# Substitutions in a nanobody designed against ribonuclease VapC

Target, the bacterial ribonuclease VapC: MNKFVLDASVVLAFLNREPGFETIAALLEEAAISAVNVAEAATKLADKGANRIQETIRELKLEIMDFDEHLAYRAAALRRATRKTGLSLGDRACLATAQKLGVPAVTADRKWAQLRLDVEIQVVR

Starting nanobody, numbered sequentially: QLQLVESGGGLVQAGGSMRLSCAASRNVFALTVGWHRQAPGKQRELVAKIFGRRIEYADSVKGRFTISRDNTKNTVYLQMNSLKVEDTAVYYCAALDFSDMEYYWGQGTQVTVSS

Predicted structure:
């Protein structure tokens, strides 16, 4: 059973060994991620010229969650509460997936800390 | 640049036990670390790997071998029990470093199981 949903920033922070990445390594053991956020992370790795992207992401052993019609409308419903914070569709896909699973959303983006939503948000620094 | 050094190999009688060690030059908690082996005339095969608490074993060693990690020593172990002659091989430590997406290999350690 997954205890967290991660956004792309957490995955990238771990892969780039950003400060606090050791804490992220522990979260990966019990985490899910939206396929939208996988695409986001993989795209940024591809933009940097990285090799072995799919293999590397698979080795993280995250449960990858499909982004279906129900999640699409949940993500749309989050727009009003997140617009001024500037959350992308990918960010809202993460939040919608966390809402569906009933678990916290985890991000490395500090601006999520100002959000007041029905889903718990944890910011890793 | 990650360096891996295996130790603990040698000669052991069938039915016996042996523990291999793989010392890493960096924190093993944030790596996928595995043991592979290559018997004479055979292709190298995965034996076991560990990342965080997730562990995978080859079917041929399940119940006999245990992989573990000591983060304070940056070392990964392979405890091998109930050894069989067919476990005779060179055992290699390998790690995927997520930061550069490269695999690193040790030099290998010989394990010989005699009947």
């Amino acid at each position: 059973m997954n205890k967290f949903v991660l956004d792309a920033s957490v995955v990238l922070a771990f892969l780039n060994r950003e400060p606090g990445f050791e804490t992220i390594a522990a979260l990966l053991e019990e985490a899910a991620i939206s396929a939208v956020n996988v695409a986001e992370a993989a795209t940024k790795l591809a933009d940097k010229g990285a090799n072995r992207i799919q293999e590397t992401i698979r080795e993280l052993k995250l449960e990858i969650m499909d982004f279906d019609e129900h999640l699409a409308y949940r993500a749309a419903a989050l727009r009003r509460a997140t617009r001024k914070t500037g959350l992308s569709l990918g960010d809202r896909a993460c939040l919608a997936t966390a809402q569906k699973l009933g678990v916290p959303a985890v991000t490395a983006d500090r601006k999520w800390a100002q959000l007041r939503l029905d889903v718990e948000i944890q910011v890793v620094r | 640049q990650l360096q891996l050094v295996e130790s603990g190999g040698g000669l052991v009688q069938a039915g016996g036990s042996m523990r291999l060690s793989c010392a890493a030059s960096r924190n093993v908690f944030a790596l996928t670390v595995g043991w592979h082996r290559q018997a004479p005339g055979k292709q190298r095969e995965l034996v076991a790997k560990i990342f965080g608490r997730r562990i995978e074993y080859a079917d041929s060693v399940k119940g006999r071998f245990t992989i573990s990690r000591d983060n304070t020593k940056n070392t990964v172990y392979l405890q091998m029990n109930s050894l069989k002659v067919e476990d005779t091989a060179v055992y290699y430590c390998a790690a995927l470093d997520f930061s550069d997406m490269e695999y690193y290999w040790g030099q290998g350690t010989q394990v010989t199981v005699s009947s």

All structures and binding outcomes described here were computed rather than measured.

## Glycine in place of Met101, isoleucine in place of Tyr103

These CDR3 substitutions left predicted binding about the same, so the starting design remained the current lead. Neither design could be placed reliably on the target, leaving no contacts to compare.

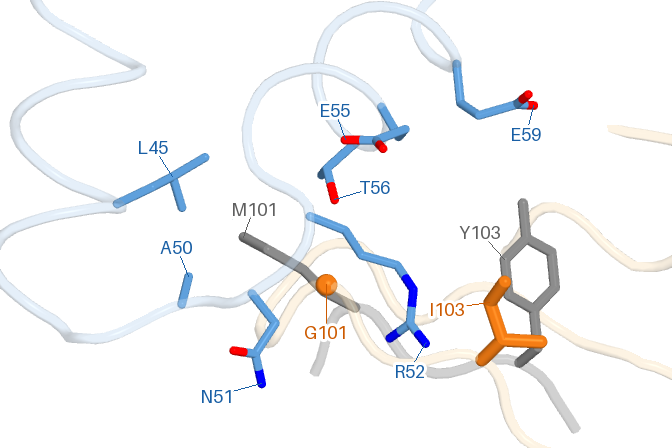
Glycine in place of Met101 and isoleucine in place of Tyr103 (old side chains gray, new orange), with target Arg52, Glu55 and Thr56 (blue). Only one of the repeated predictions is pictured each time, with dashes for its possible hydrogen bonds; only those that persist from model to model count as bonds in the text.

## Methionine in place of Arg53, proline in place of Leu96, glutamine in place of Tyr103

This variant, altered in CDR2 and CDR3, underperformed in silico. Proline restricts the backbone, but without a dependable binding geometry the cause remained unknown.

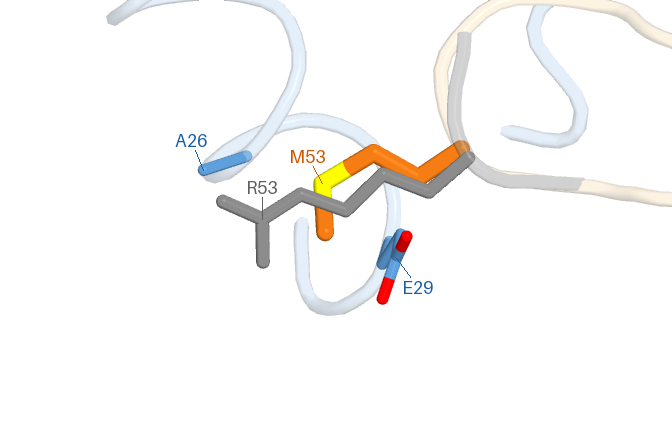
Methionine in place of Arg53, with target Ala26 and Glu29 and the old binder superimposed on the new pose.

## Tyrosine in place of Phe98

Adding a hydroxyl to this CDR3 ring was predicted to be harmful. The modelled complex was too uncertain to show why.

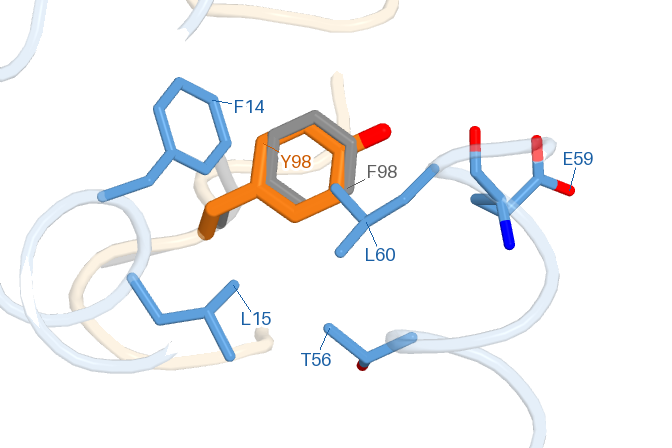
Tyrosine in place of Phe98, with target Phe14, Leu15 and Leu60.

## Tyrosine in place of Arg54

Trading a positive charge for an aromatic ring in CDR2 made little difference in silico and was not retained. The binder's placement stayed unresolved.

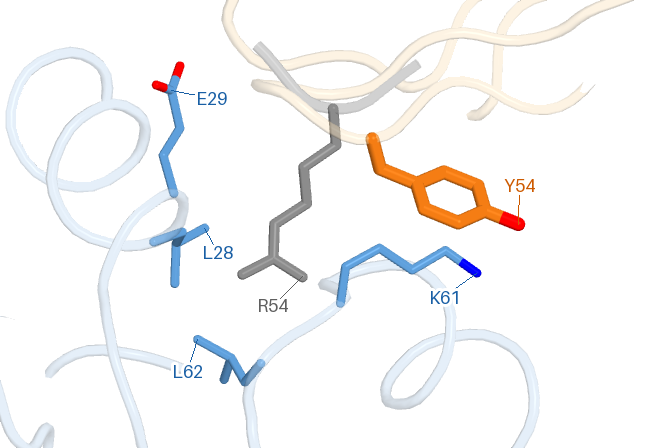
Tyrosine in place of Arg54, with target Glu29 and Lys61.

## Serine in place of Phe29, leucine in place of Phe98

Removing these rings from CDR1 and CDR3 gave a poorer predicted binder. No trustworthy contacts were available to explain it.

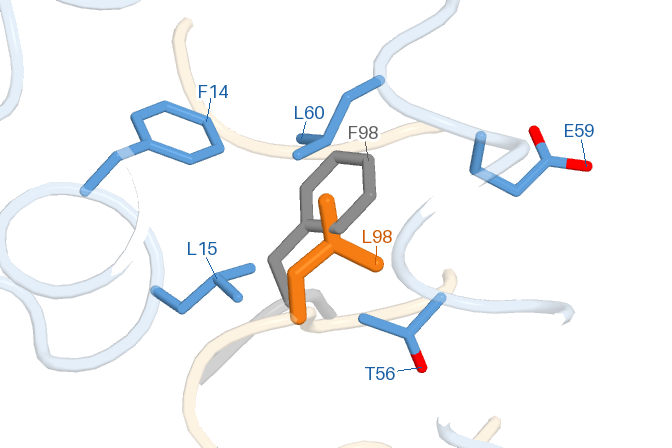
Leucine in place of Phe98, with target Phe14, Leu15 and Leu60.

## Threonine in place of Phe29, histidine in place of Arg54

The modelled interface improved with this pair, and the variant became the current lead. The binder now had a credible placement: His54 in CDR2 rested against target Lys61, while Thr29 in CDR1 grazed target Phe14, Glu22 and Ala25. Removing an arginine beside a lysine may have eased repulsion, although tyrosine had removed the same charge without benefit. Neither substitution could be credited alone.

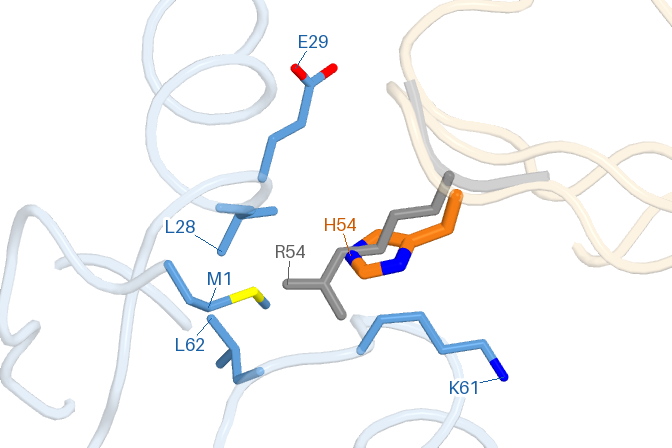
Histidine in place of Arg54, with target Glu29 and Lys61.

## Tyrosine in place of Arg53 and Met101, lysine in place of Glu102

This variant underperformed the current lead by a wide margin in silico and could no longer be positioned reliably. Binder Arg53 and Glu102 had formed salt bridges with target Glu30 and Arg52, respectively, while binder Met101 had lain against target Leu45, Ala50 and Thr56. Lost charge pairing and a bulky ring at position 101 were both plausible causes.

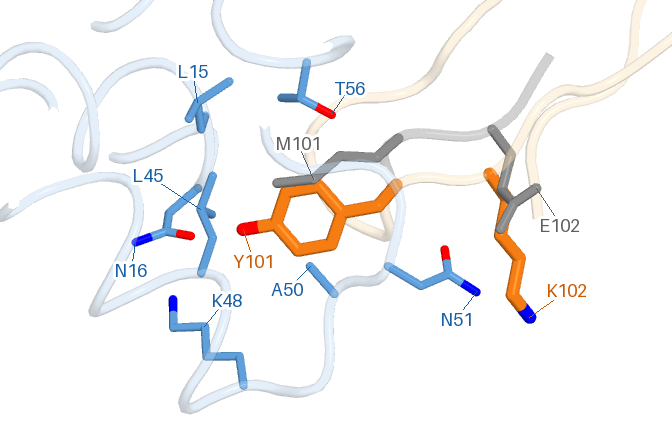
Tyrosine in place of Met101 and lysine in place of Glu102, with target Leu45, Lys48 and Thr56.

## Leucine in place of Gly52, aspartate in place of Tyr103

Together these gave a better predicted binder and were carried forward. In CDR2, glycine had only brushed target Glu29, whereas leucine covered the helical target residues Ala25, Leu28 and Glu29, probably burying more nonpolar surface.

In CDR3, Asp103 gave up tyrosine's hydrogen bond and packing with target Glu55 and formed a salt bridge to target Arg52, while binder Glu102 lost its own. Binder Phe51 shifted from target Leu28 to Glu59. The two substitutions' contributions were not separated.

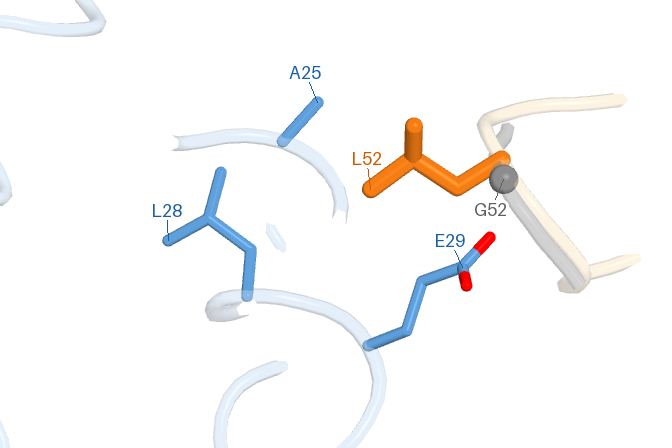
Leucine in place of Gly52, with target Ala25, Leu28 and Glu29.

## Leucine in place of Thr32, lysine in place of Arg53, alanine in place of Met101

With a substitution in each CDR, this variant outperformed the current lead in silico and replaced it. Leu32 pressed against target Glu59, which threonine had scarcely reached. Lys53 kept arginine's contacts with target Glu29 and added a hydrogen bond to that residue's backbone. Ala101 still met target Thr56, but lost packing with target Leu45 and Ala50 and a backbone hydrogen bond to target Arg52.

Elsewhere, the backbone of binder Ser99 gained a hydrogen bond to target Lys48, and binder Lys49 no longer sat near the like charge of target Lys61. These gains may together have outweighed the lost contacts.

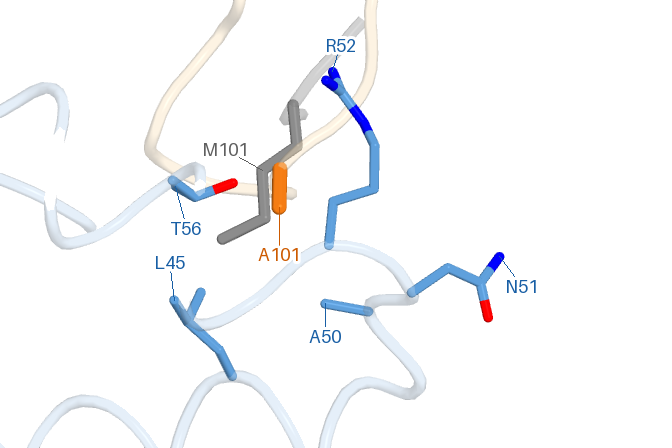
Alanine in place of Met101, with target Leu45, Ala50 and Thr56.

## Tryptophan in place of Phe51, phenylalanine in place of Leu52

The modelled interface deteriorated sharply when these CDR2 neighbours were enlarged. Trp51 kept contact with target Phe14 but exchanged target Glu59 and Leu60 for Leu28. Phe52 touched target Ala25 and Ala26, losing Leu28 and Glu29. Despite some new contacts elsewhere, binder Ala30 and Phe98 parted from target Phe14 and Leu15, respectively, suggesting that the larger rings dislodged the binder from this hydrophobic surface.

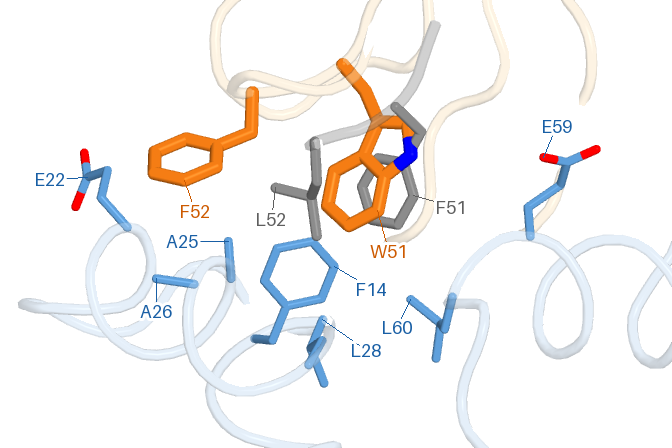
Tryptophan in place of Phe51 and phenylalanine in place of Leu52, with target Phe14, Ala25 and Leu28.

## Tyrosine in place of Lys53

This CDR2 substitution was predicted to be very harmful. Tyrosine still lay against target Glu29 and bonded to its backbone, but the hydrogen bond from the binder's own backbone disappeared. That loss, together with removal of a positive charge beside acidic target residues, may explain the decline.

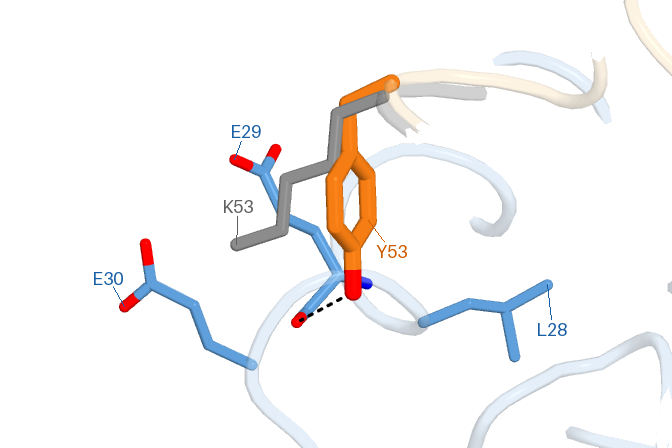
Tyrosine in place of Lys53, with target Leu28, Glu29 and Glu30.

## Arginine in place of His54, tyrosine in place of Asp103

The pair was predicted to be roughly neutral, and the current lead stood. Arg54 preserved packing against target Lys61 and added a hydrogen bond to the backbone of target Leu60. Tyr103 replaced the salt bridge to target Arg52 with packing and hydrogen-bonded to target Glu55. These contacts did not reveal whether both substitutions were harmless or their effects cancelled.

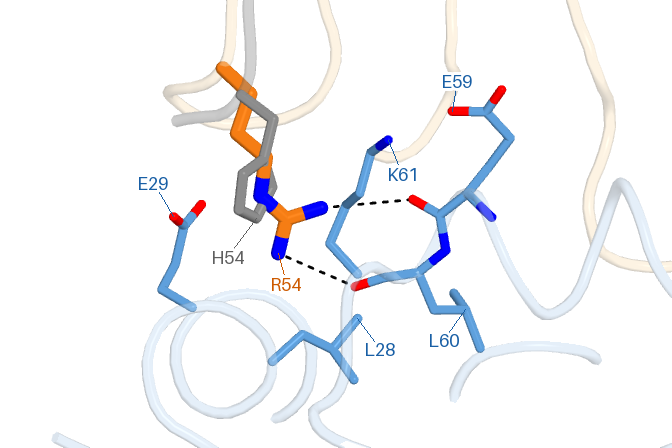
Arginine in place of His54, with target Leu60 and Lys61.

## Histidine in place of Leu52, serine in place of Ala101

A far poorer predicted binder resulted, with no well-defined position on the target. Leu52 had covered target Ala25, Leu28 and Glu29, and Ala101 had met target Thr56. More polar side chains may have suited these packing sites badly, though either substitution could have been responsible.

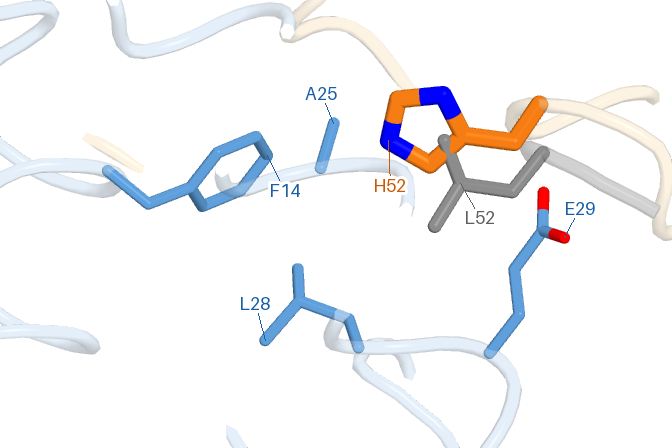
Histidine in place of Leu52, with target Ala25, Leu28 and Glu29.

## Tyrosine in place of Asp103

Restoring this CDR3 tyrosine alone was predicted to be helpful, and the variant became the current lead. The ring lay against target Arg52 and Glu55 and hydrogen-bonded to the latter. This apparently outweighed both the lost salt bridge to target Arg52 and the return of binder Lys49 toward target Lys61.

The result suggested that Arg54 had offset tyrosine's benefit when the two were paired, and that Leu52 had driven the earlier gain it shared with Asp103.

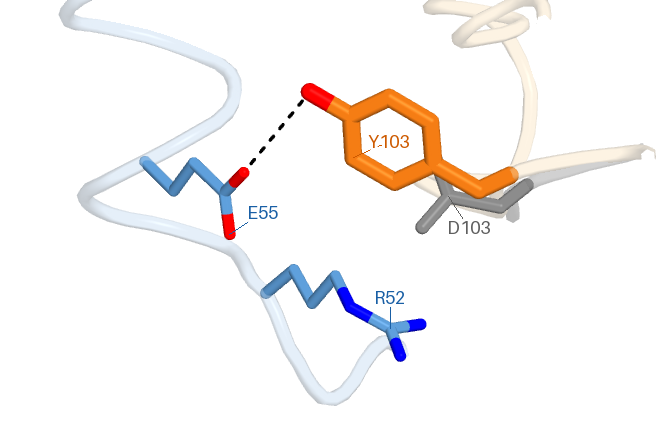
Tyrosine in place of Asp103, with target Arg52 and Glu55.

## Aspartate in place of Leu52, glycine in place of Leu96, tyrosine in place of Ala101

This combination underperformed severely in silico, and its binding geometry became uncertain. Aspartate put a charge where leucine had met target Ala25, Leu28 and the acidic Glu29. Glycine removed a side chain that had rested on target Glu59, and tyrosine added bulk where alanine had fitted against target Arg52 and Thr56. Any of these could have contributed.

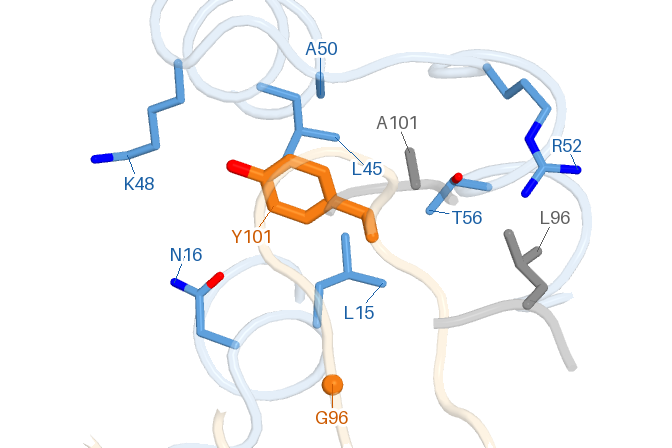
Tyrosine in place of Ala101 and glycine in place of Leu96, with target Leu45, Arg52 and Thr56.

## Glutamate in place of Ser99, glutamine in place of Ala101

Lengthening these CDR3 side chains made the modelled interface deteriorate greatly. Glu99 kept the backbone hydrogen bond with target Leu15, touched target Asn16 and Arg17 and formed a salt bridge to the latter, but lost the bond to target Lys48. Gln101 stayed against target Thr56 and exchanged packing with target Arg52 for a backbone hydrogen bond. The contacts did not readily explain so large a decline.

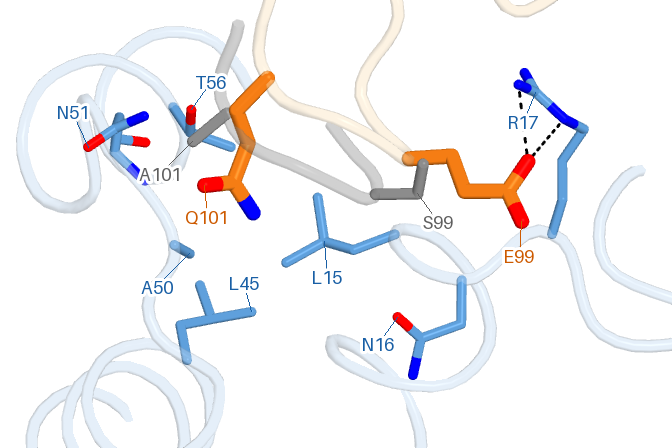
Glutamate in place of Ser99 and glutamine in place of Ala101, with target Leu15, Arg17 and Thr56.

## The resulting design and what the predictions favored

The best design carried Thr29, Leu32, Leu52, Lys53, His54 and Ala101, with the original Tyr103 restored. It was a far better predicted binder than the start, although its interface was modelled with only moderate confidence.

Its sequence: QLQLVESGGGLVQAGGSMRLSCAASRNVTALLVGWHRQAPGKQRELVAKIFLKHIEYADSVKGRFTISRDNTKNTVYLQMNSLKVEDTAVYYCAALDFSDAEYYWGQGTQVTVSS

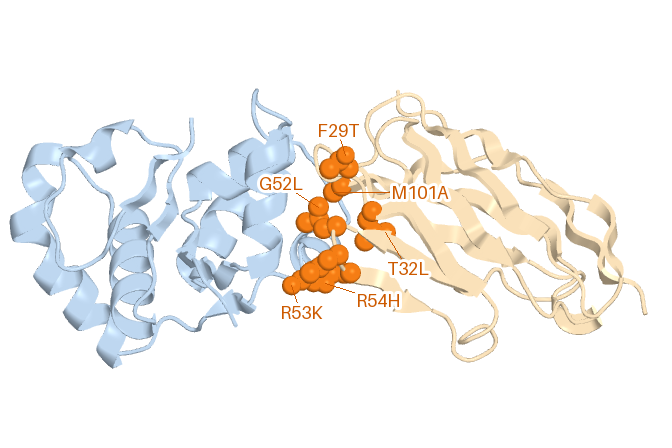
The whole final complex, with the target pale blue, the binder pale orange and side chains that differ from the start as orange spheres.

The predictions favored a hydrophobic centre, with binder Phe51 and Phe98 against target Phe14 and Leu60. Leucines flanked it: binder Leu52 on target Ala25 and Leu28, and binder Leu32 and Leu96 along target Glu59.

Around this centre, they favored a lysine at binder position 53 beside target Glu29, histidine at 54 beside target Lys61, small side chains at 99 and 101, and tyrosine at 103 against target Arg52 and Glu55. Binder Lys49, Glu56 and Asp97 formed salt bridges with target Glu59, Lys61 and Arg17, respectively, but were never varied.

The predictions disfavored tyrosine at binder positions 53 and 98. Less certainly, because the substitutions came in groups, they argued against larger rings at 51 and 52, polar residues at 52, glycine or proline at 96, added bulk at 99 and 101, and charge reversal at 102. Overall, they favored preserving close-fitting packing and backbone hydrogen bonds over trading them for a new salt bridge.